The target is the regulator of nucleoside diphosphate kinase from Flavobacteriaceae.

Target sequence: MKYGSLILEKKEYIILKRLLNLSANYKEDTRKYSIKRLEAELKNAVINDDELVPLDVVRFNSEITVATDDGWKNTFELVTPNEKNYQNNKVSVLTPMGSAVMGYAQDDIIDWEFPGGIKKLRIVNVKQNKSNKHYQL

Starting minibinder sequence: SYAPFERKLDEFLRTGDEGALETVWAFSPSLFILQRLLRAARRRADPEARRALDIYLRWTDGEVAEQRREAGQ

Structure prediction before any mutation:
């Protein structure tokens, strides 16, 4: 873990906590395994102002490329459930993959359990879609 | 629309590429929708594809059963 903990922006952390609380409302078809892992990891997260979040940290609206050692590779944009769009690879933070990468950094390696076995998931690239804030250089 | 996931499962059935199956599992937003999609693909699968799908279905069915037990409390 490059920065020693998950890193989240303050407003995004508030939104994420709200989303996790609503998904715990259990009446419907939720992926509890995925949100339980993310909730546990958030306990030690570092919460920063926007300007202090490194540019290689996975945030809402980041474009992320992930890979495993066996050649599996995917690129997607991390979004809230309301913004999901399967045609345009906009993937909700509440999915198994979205929850696995939130707040991690480029080059981080995550042990992640697929149904076929545990694999090392590497964050190959993180690109910020709102990166017109060049002051974060 | 779940058409992108259906296309990915068709790719898996055509090619045997388990990466396509892993993508559907990892990016699916809903447990019950995932279960439905995997079951539909299984009905069309040859024996080799069915073996891979059964691993994912066993996991998904277990999650469904766990969610129902918690909801029945």
């Amino acid at each position: 873990m490059k920065y020693g903990s998950l890193i989240l922006e303050k407003k995004e952390y508030i939104i994420l906590k709200r989303l996790l609380n609503l998904s715990a409302n259990y009446k419907e078809d939720t992926r509890k395994y995925s949100i339980k892992r993310l909730e546990a990891e958030l306990k030690n997260a570092v919460i920063n102002d926007d300007e202090l979040v490194p540019l290689d940290v996975v945030r809402f609206n980041s474009e992320i490329t992930v890979a495993t050692d066996d050649g599996w590779k995917n690129t997607f944009e991390l979004v809230t459930p309301n913004e999901k769009n399967y045609q345009n690879n906009k993937v909700s933070v509440l999915t198994p993959m979205g929850s696995a990468v939130m707040g991690y950094a480029q080059d981080d390696i995550i042990d992640w359990e697929f149904p076929g076995g545990i694999k090392k998931l590497r964050i190959v690239n993180v690109k910020q879609n709102k990166s017109n804030k060049h002051y974060q250089l | 629309s779940y058409a992108p996931f259906e296309r990915k499962l068709d790719e898996f059935l055509r090619t045997g590429d388990e990466g396509a199956l892993e993508t559907v599992w990892a990016f699916s937003p809903s447990l019950f929708i995932l279960q439905r999609l995997l079951r539909a693909a299984r009905r069309r699968a040859d024996p080799e594809a069915r073996r891979a799908l059964d691993i994912y279905l066993r996991w998904t069915d277990g999650e469904v059963a766990e969610q129902r037990r918690e909801a029945g409390q």

All structures and binding outcomes here are computed predictions, untested by experiment.

## Trial 1

Problem: Rate the binder replacements tryptophan 25 to tyrosine and phenylalanine 27 to glutamine as positive, negative or null for affinity against the reference, the best design so far.

Solution: Strongly negative, by prediction. In the starting binder, Trp25 lies against target Pro96, Trp112, Phe114 and Pro115, and Phe27 against target Trp72, Asn74, Phe76, Val91 and Met97. The variant cannot be placed confidently; smaller, more polar side chains probably suit these largely hydrophobic patches poorly.

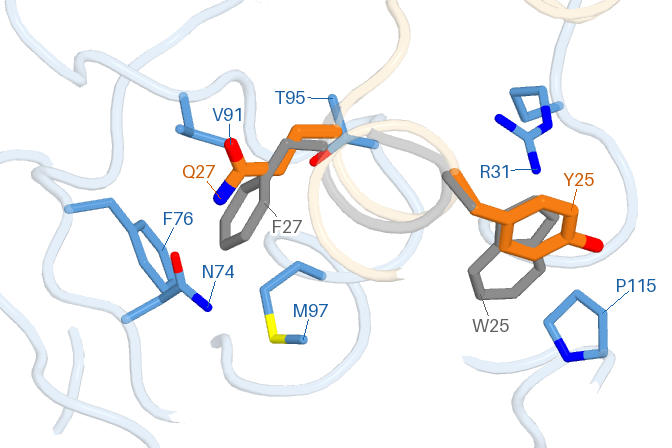
Tryptophan 25 to tyrosine and phenylalanine 27 to glutamine on the reference pose, with old side chains gray, new ones orange, and target residues including Phe76 and Pro115 blue. Throughout, dashed lines are the polar contacts of just the one model drawn; the text follows the consensus of the predictions, so the two can differ.

## Trial 2

Problem: Are alanine 26 to tyrosine, phenylalanine 27 to tryptophan and tryptophan 59 to tyrosine bad news for binding?

Solution: Yes, predicted binding suffers greatly. Binder Tyr26 lacks alanine's backbone hydrogen bond to target Met97, and binder Trp27 keeps only Val91 of its old target partners while adding Tyr86. Binder Tyr59 gains a hydrogen bond to target Glu113. The enlarged neighbors at 26 and 27 may be too bulky to seat together.

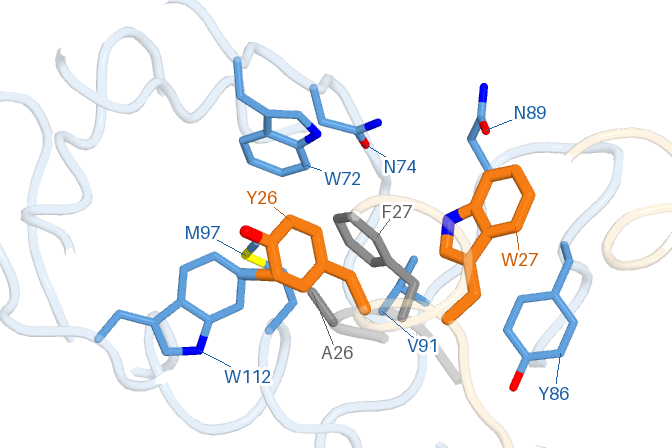
Phenylalanine 27 to tryptophan and alanine 26 to tyrosine, near target Trp72, Tyr86 and Met97.

## Trial 3

Problem: Following alanine 26 to isoleucine, phenylalanine 32 to proline and leucine 34 to tryptophan, how does the binder compare with the reference?

Solution: It is predicted to bind far worse, and no reliable complex emerges. Binder Ala26 sits against target Met97 and Trp112, where isoleucine may not fit. Binder Phe32 and Leu34 contribute little contact, but proline could distort their helix.

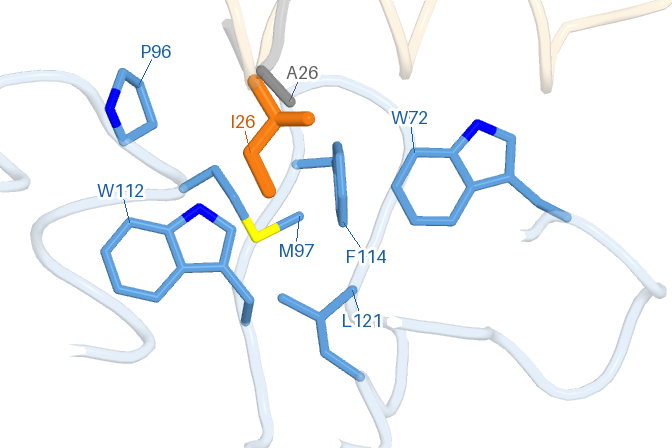
Alanine 26 to isoleucine, near target Met97 and Trp112.

## Trial 4

Problem: With leucine 31 to arginine, leucine 34 to glutamate and tryptophan 59 to histidine, the variant and reference bind about equally. True or false?

Solution: False; modelled binding is far worse, and the pose is uncertain. Binder Leu31 rests against target Arg31, so arginine could bring charge repulsion. Histidine offers less surface than binder Trp59 for covering target Glu113 and Pro115.

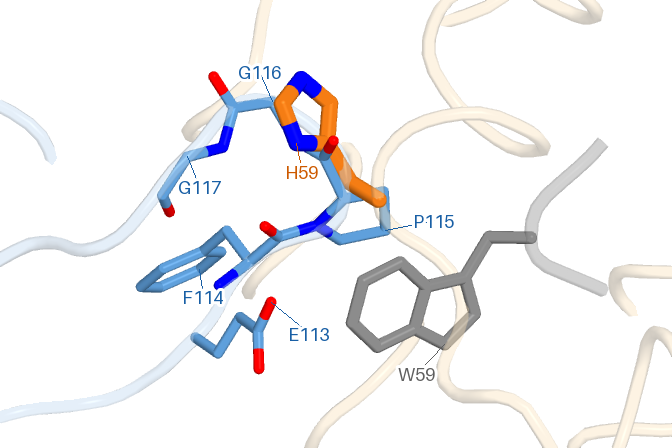
Tryptophan 59 to histidine on the reference pose, near target Glu113 and Pro115.

## Trial 5

Problem: Rate arginine 7 to asparagine, glycine 19 to valine and alanine 26 to isoleucine as positive, negative or null for affinity.

Solution: The prediction is strongly negative, without a dependable pose. In the reference, Arg7 hydrogen-bonds to target Gln87, and the Gly19 backbone to target Trp72. Isoleucine at binder position 26 again suggests crowding, though it is never tested alone.

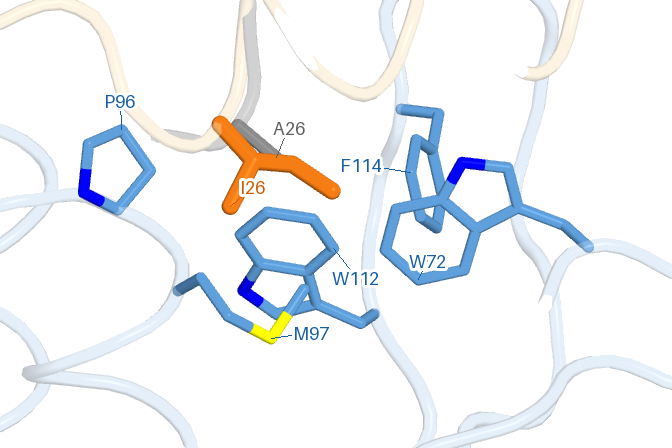
Alanine 26 to isoleucine on the reference pose, near target Trp72, Met97 and Trp112.

## Trial 6

Problem: Do phenylalanine 27 to valine and leucine 34 to lysine spell trouble for binding?

Solution: Yes, computed binding falls sharply, leaving the binder's placement unclear. Valine probably cannot span the patch around target Phe76 and Val91 as binder Phe27 does. The lysine may also put positive charge near target Arg31, which the leucine only grazes.

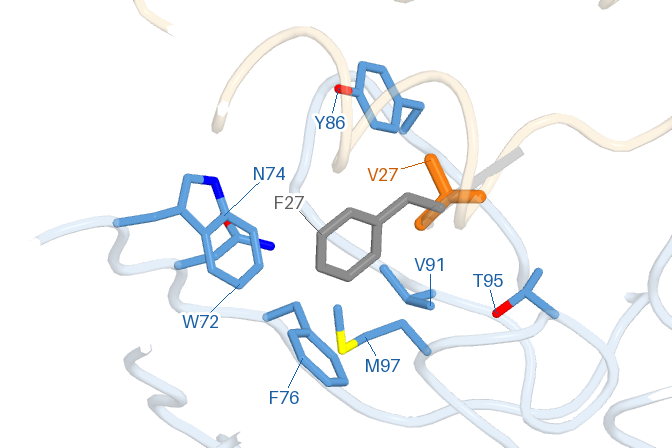
Phenylalanine 27 to valine, near target Phe76, Val91 and Met97.

## Trial 7

Problem: After isoleucine 55 to tryptophan and tyrosine 56 to asparagine, how does binding compare with the reference?

Solution: It is expected to be far weaker. Both original binder residues touch target Pro115, whose ring suits nonpolar partners. Enlarging one and shrinking the other may spoil that fit, but there is no trustworthy pose to confirm it.

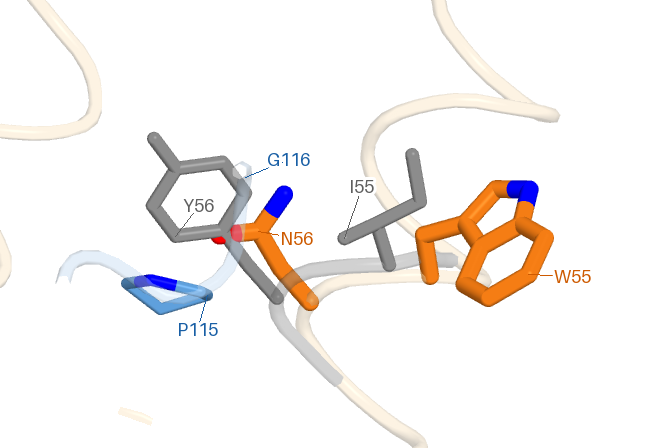
Isoleucine 55 to tryptophan and tyrosine 56 to asparagine on the reference pose, near target Pro115 and Gly116.

## Trial 8

Problem: Phenylalanine 5 to leucine, threonine 23 to leucine and glutamine 67 to alanine leave binding about equal. True or false?

Solution: False; the variant is predicted to bind better and becomes the reference. Binder Leu23 trades hydrogen bonds with target Trp72 and Asn74 for packing. Binder Ala67 gives up a hydrogen bond to target Thr30 but touches target Glu28 as well as Lys32, while binder Leu5 lacks steady contact with target Tyr86. These mixed changes do not clearly explain the gain.

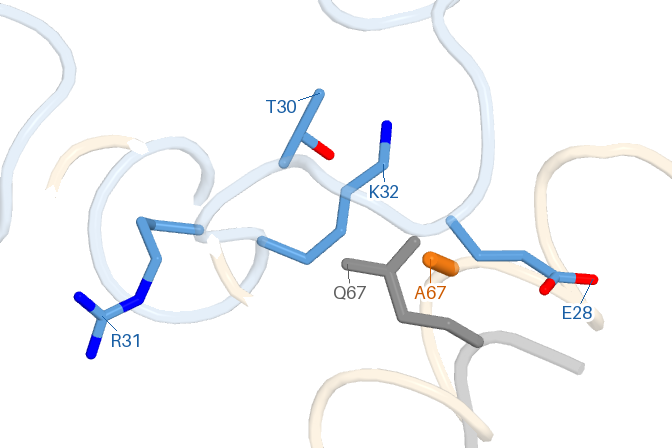
Glutamine 67 to alanine, near target Glu28, Thr30 and Lys32.

## Trial 9

Problem: Rate leucine 23 to threonine and leucine 31 to alanine as positive, negative or null for affinity.

Solution: Positive, by prediction, and both carry forward. Restored binder Thr23 hydrogen-bonds to target Trp72. Binder Ala31 loses leucine's contacts with target Asp29 and only brushes target Thr30 and Arg31, yet binder Glu63 gains contacts with target Lys32 and Tyr33. The smaller residue may let the binder's fourth helix settle closer.

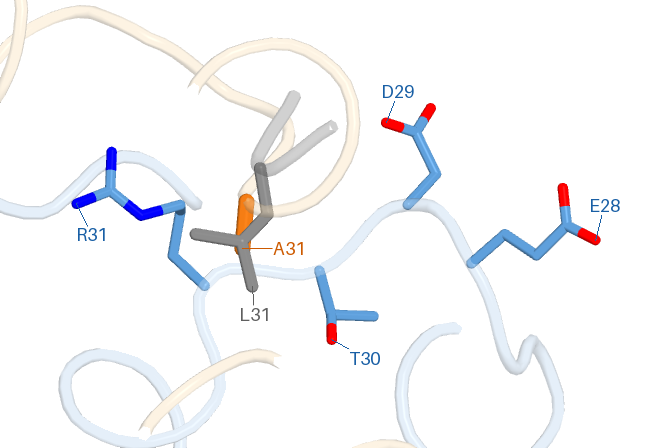
Leucine 31 to alanine, near target Asp29, Thr30 and Arg31.

## Trial 10

Problem: Are glutamate 22 to aspartate and glutamate 63 to proline bad news for binding?

Solution: Yes, modelled binding suffers. Binder Asp22 keeps the salt bridge to target Lys119, but binder Pro63 loses the one to target Arg31, along with hydrogen bonds to the target backbone at Lys32 and Tyr33. Proline may also bend the fourth helix.

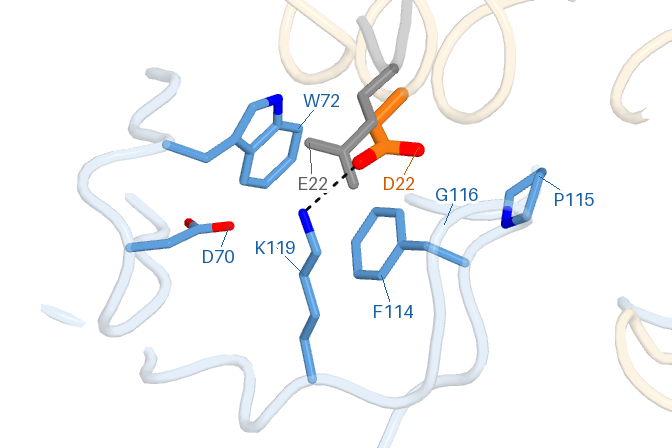
Glutamate 22 to aspartate, near target Trp72, Phe114 and Lys119.

## Trial 11

Problem: Following glutamate 22 to glutamine, serine 30 to alanine and glycine 62 to valine, how does the binder compare with the reference?

Solution: It is predicted to bind worse. Binder Gln22 exchanges the salt bridge to target Lys119 for a hydrogen bond. Binder Ala30 and Val62 touch target Asp29 and Tyr33, respectively, without the former hydrogen bonds. The lost polar interactions plausibly outweigh the added packing.

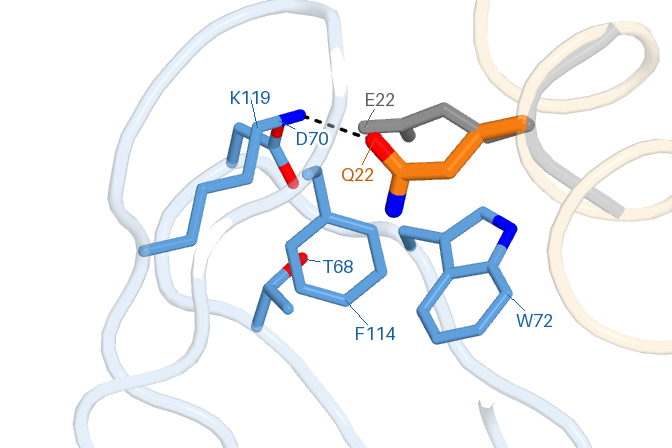
Glutamate 22 to glutamine, near target Asp70, Trp72 and Lys119.

## Trial 12

Problem: With tryptophan 25 to tyrosine, serine 30 to tyrosine and glutamate 63 to arginine, binding roughly matches the reference. True or false?

Solution: False; computed binding is far worse. Binder Tyr25 keeps tryptophan's packing partners but loses its backbone hydrogen bond to target Arg31. Binder Tyr30 drops the bond to target Asp29, and binder Arg63 pairs with target Glu113 instead of Arg31. Together these may loosen the hold on the target loop around Arg31.

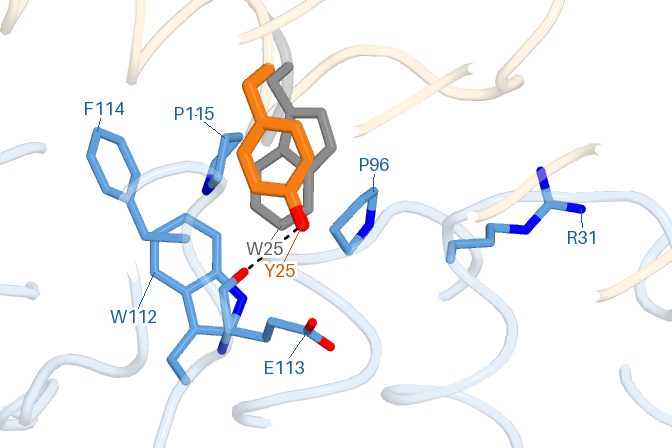
Tryptophan 25 to tyrosine, near target Arg31, Trp112 and Phe114.

## Trial 13

Problem: Rate phenylalanine 27 to histidine and glutamate 63 to aspartate as positive, negative or null for affinity.

Solution: Strongly negative in the model. Binder His27 keeps most contacts and hydrogen-bonds to target Asn74, but burying a polar ring is probably costly. The shorter binder Asp63 retains the salt bridge to target Arg31 while losing target Lys32 and Tyr33.

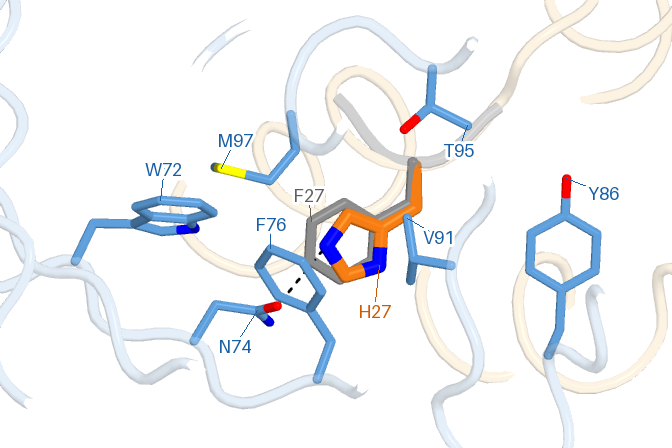
Phenylalanine 27 to histidine, near target Asn74, Phe76 and Val91.

## Trial 14

Problem: Do tryptophan 25 to isoleucine, proline 29 to histidine and glutamate 66 to serine hurt binding?

Solution: Yes, predicted binding drops steeply, with no convincing arrangement of the complex. In the reference, Pro29 touches target Lys84, Tyr86 and Thr95, and Glu66 pairs with target Lys36. Serine removes that charge, while isoleucine probably cannot replace binder Trp25's broad ring.

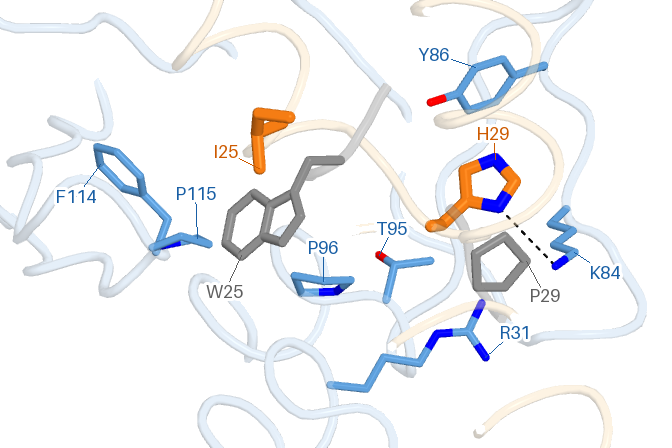
Proline 29 to histidine and tryptophan 25 to isoleucine, near target Tyr86, Pro96 and Phe114.

## Trial 15

Problem: After tryptophan 25 to asparagine and leucine 34 to aspartate, how does binding compare with the reference?

Solution: It is expected to be far weaker. Binder Asn25 only skims target Pro96 and Pro115 and loses target Trp112 and Phe114. Binder position 34 goes from marginal contact to no steady contact, so lost aromatic packing seems the likelier cause, although aspartate could also destabilize its helix.

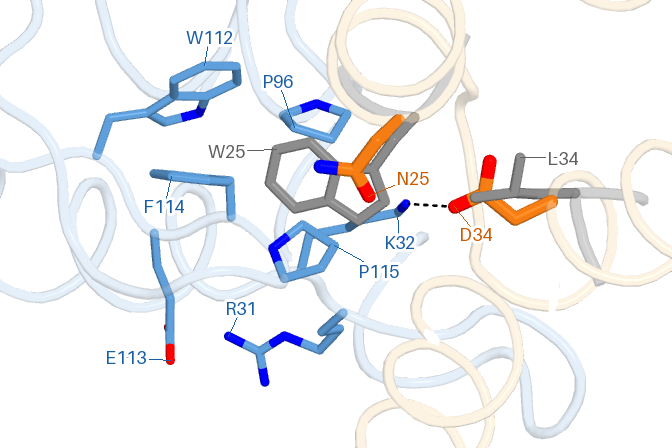
Tryptophan 25 to asparagine and leucine 34 to aspartate, near target Arg31, Pro96 and Pro115.

## Trial 16

Problem: Phenylalanine 27 to isoleucine and glutamate 66 to serine leave binding about equal. True or false?

Solution: False; modelled binding is far worse. The binder shifts, and neither new residue holds steady contact, forfeiting the packing around target Phe76 and binder Glu66's salt bridge to target Lys36. Hydrophobicity alone may be insufficient at binder position 27.

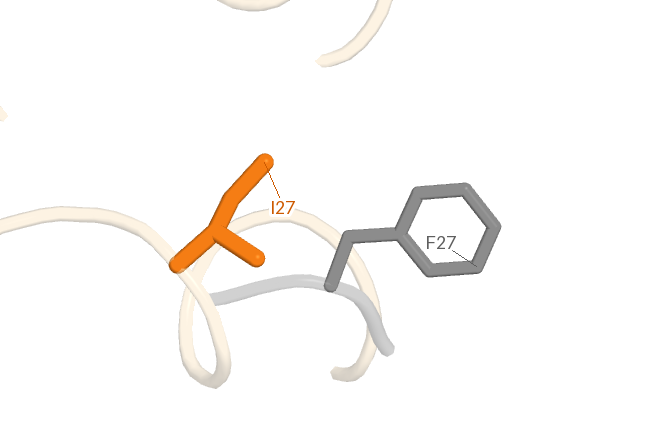
Phenylalanine 27 to isoleucine, with the old binder laid onto the new pose and no target residue close enough to draw.

## Trial 17

Problem: Rate threonine 23 to asparagine, serine 28 to methionine and glutamate 70 to alanine as positive, negative or null for affinity.

Solution: About null, by prediction, so the reference stays. Binder Asn23 adds a hydrogen bond to target Asn74, and binder Met28 preserves the backbone bond to target Arg31. Binder Ala70 loses salt bridges to target Lys32 and Lys36, which may matter little or be offset.

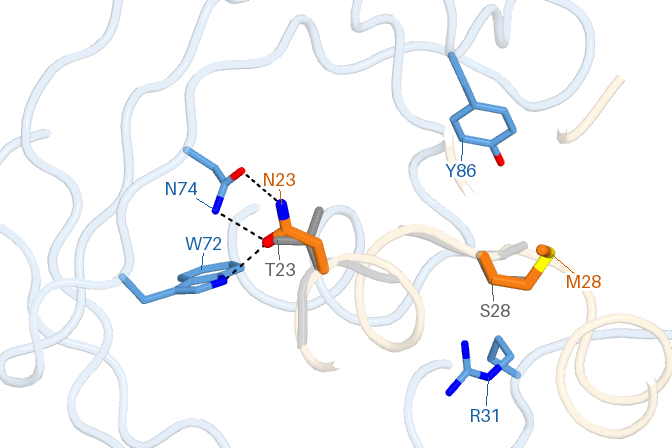
Serine 28 to methionine and threonine 23 to asparagine, near target Arg31, Trp72 and Asn74.

## Trial 18

Problem: Are glutamate 22 to leucine and proline 29 to tyrosine bad news for binding?

Solution: No, good news: predicted binding rises, and both are kept. Binder Leu22 sacrifices the salt bridge to target Lys119 but removes a like charge near target Asp70 and nestles against target Trp72, Trp112 and Phe114. Binder Tyr29 newly reaches target Pro81, Ser92 and Leu94 and forms a backbone hydrogen bond with target Tyr86. Broader packing at either position could explain the gain.

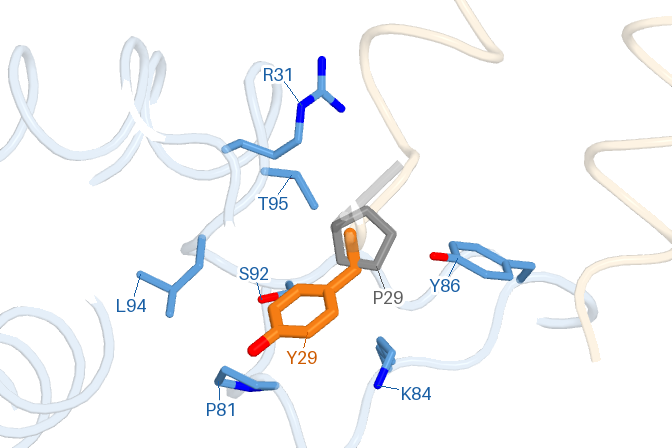
Proline 29 to tyrosine, near target Pro81, Tyr86, Ser92 and Leu94.

## What the target favors

The best design comes from trial 18 and is predicted to bind far better than the start, with a confidently modelled interface. It carries phenylalanine 5 to leucine, glutamate 22 to leucine, proline 29 to tyrosine, leucine 31 to alanine and glutamine 67 to alanine.

Final sequence: SYAPLERKLDEFLRTGDEGALLTVWAFSYSAFILQRLLRAARRRADPEARRALDIYLRWTDGEVAEARREAGQ

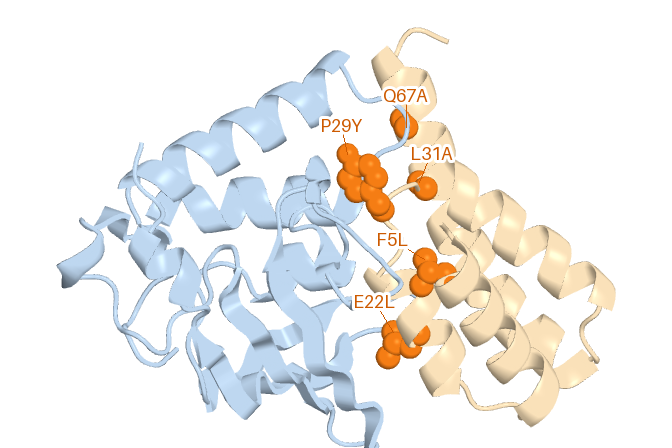
The final complex, with the target pale blue, the binder pale orange and side chains that differ from the start as orange spheres.

Because replacements always come in groups, preferences at single positions are inferences. The predictions favor a hydrophobic center on the binder's second helix: Trp25 against target Pro96, Trp112, Phe114 and Pro115, a small Ala26 bonded to the backbone of target Met97, and Phe27 against target Phe76 and Val91. Every variant altering these three positions fares far worse.

Around that center, the favored binder has a nonpolar Leu22, an aromatic Tyr29 and small residues at 31 and 67, with Ile55, Tyr56 and Trp59 covering target Pro115. Its Ser30 hydrogen-bonds to target Asp29, and its Glu63 and Glu66 complement target Arg31 and Lys36. On the binder, the predictions argue against shrinking 25, enlarging 26, substituting even another ring at 27, or giving up glutamate's reach and charge at 63.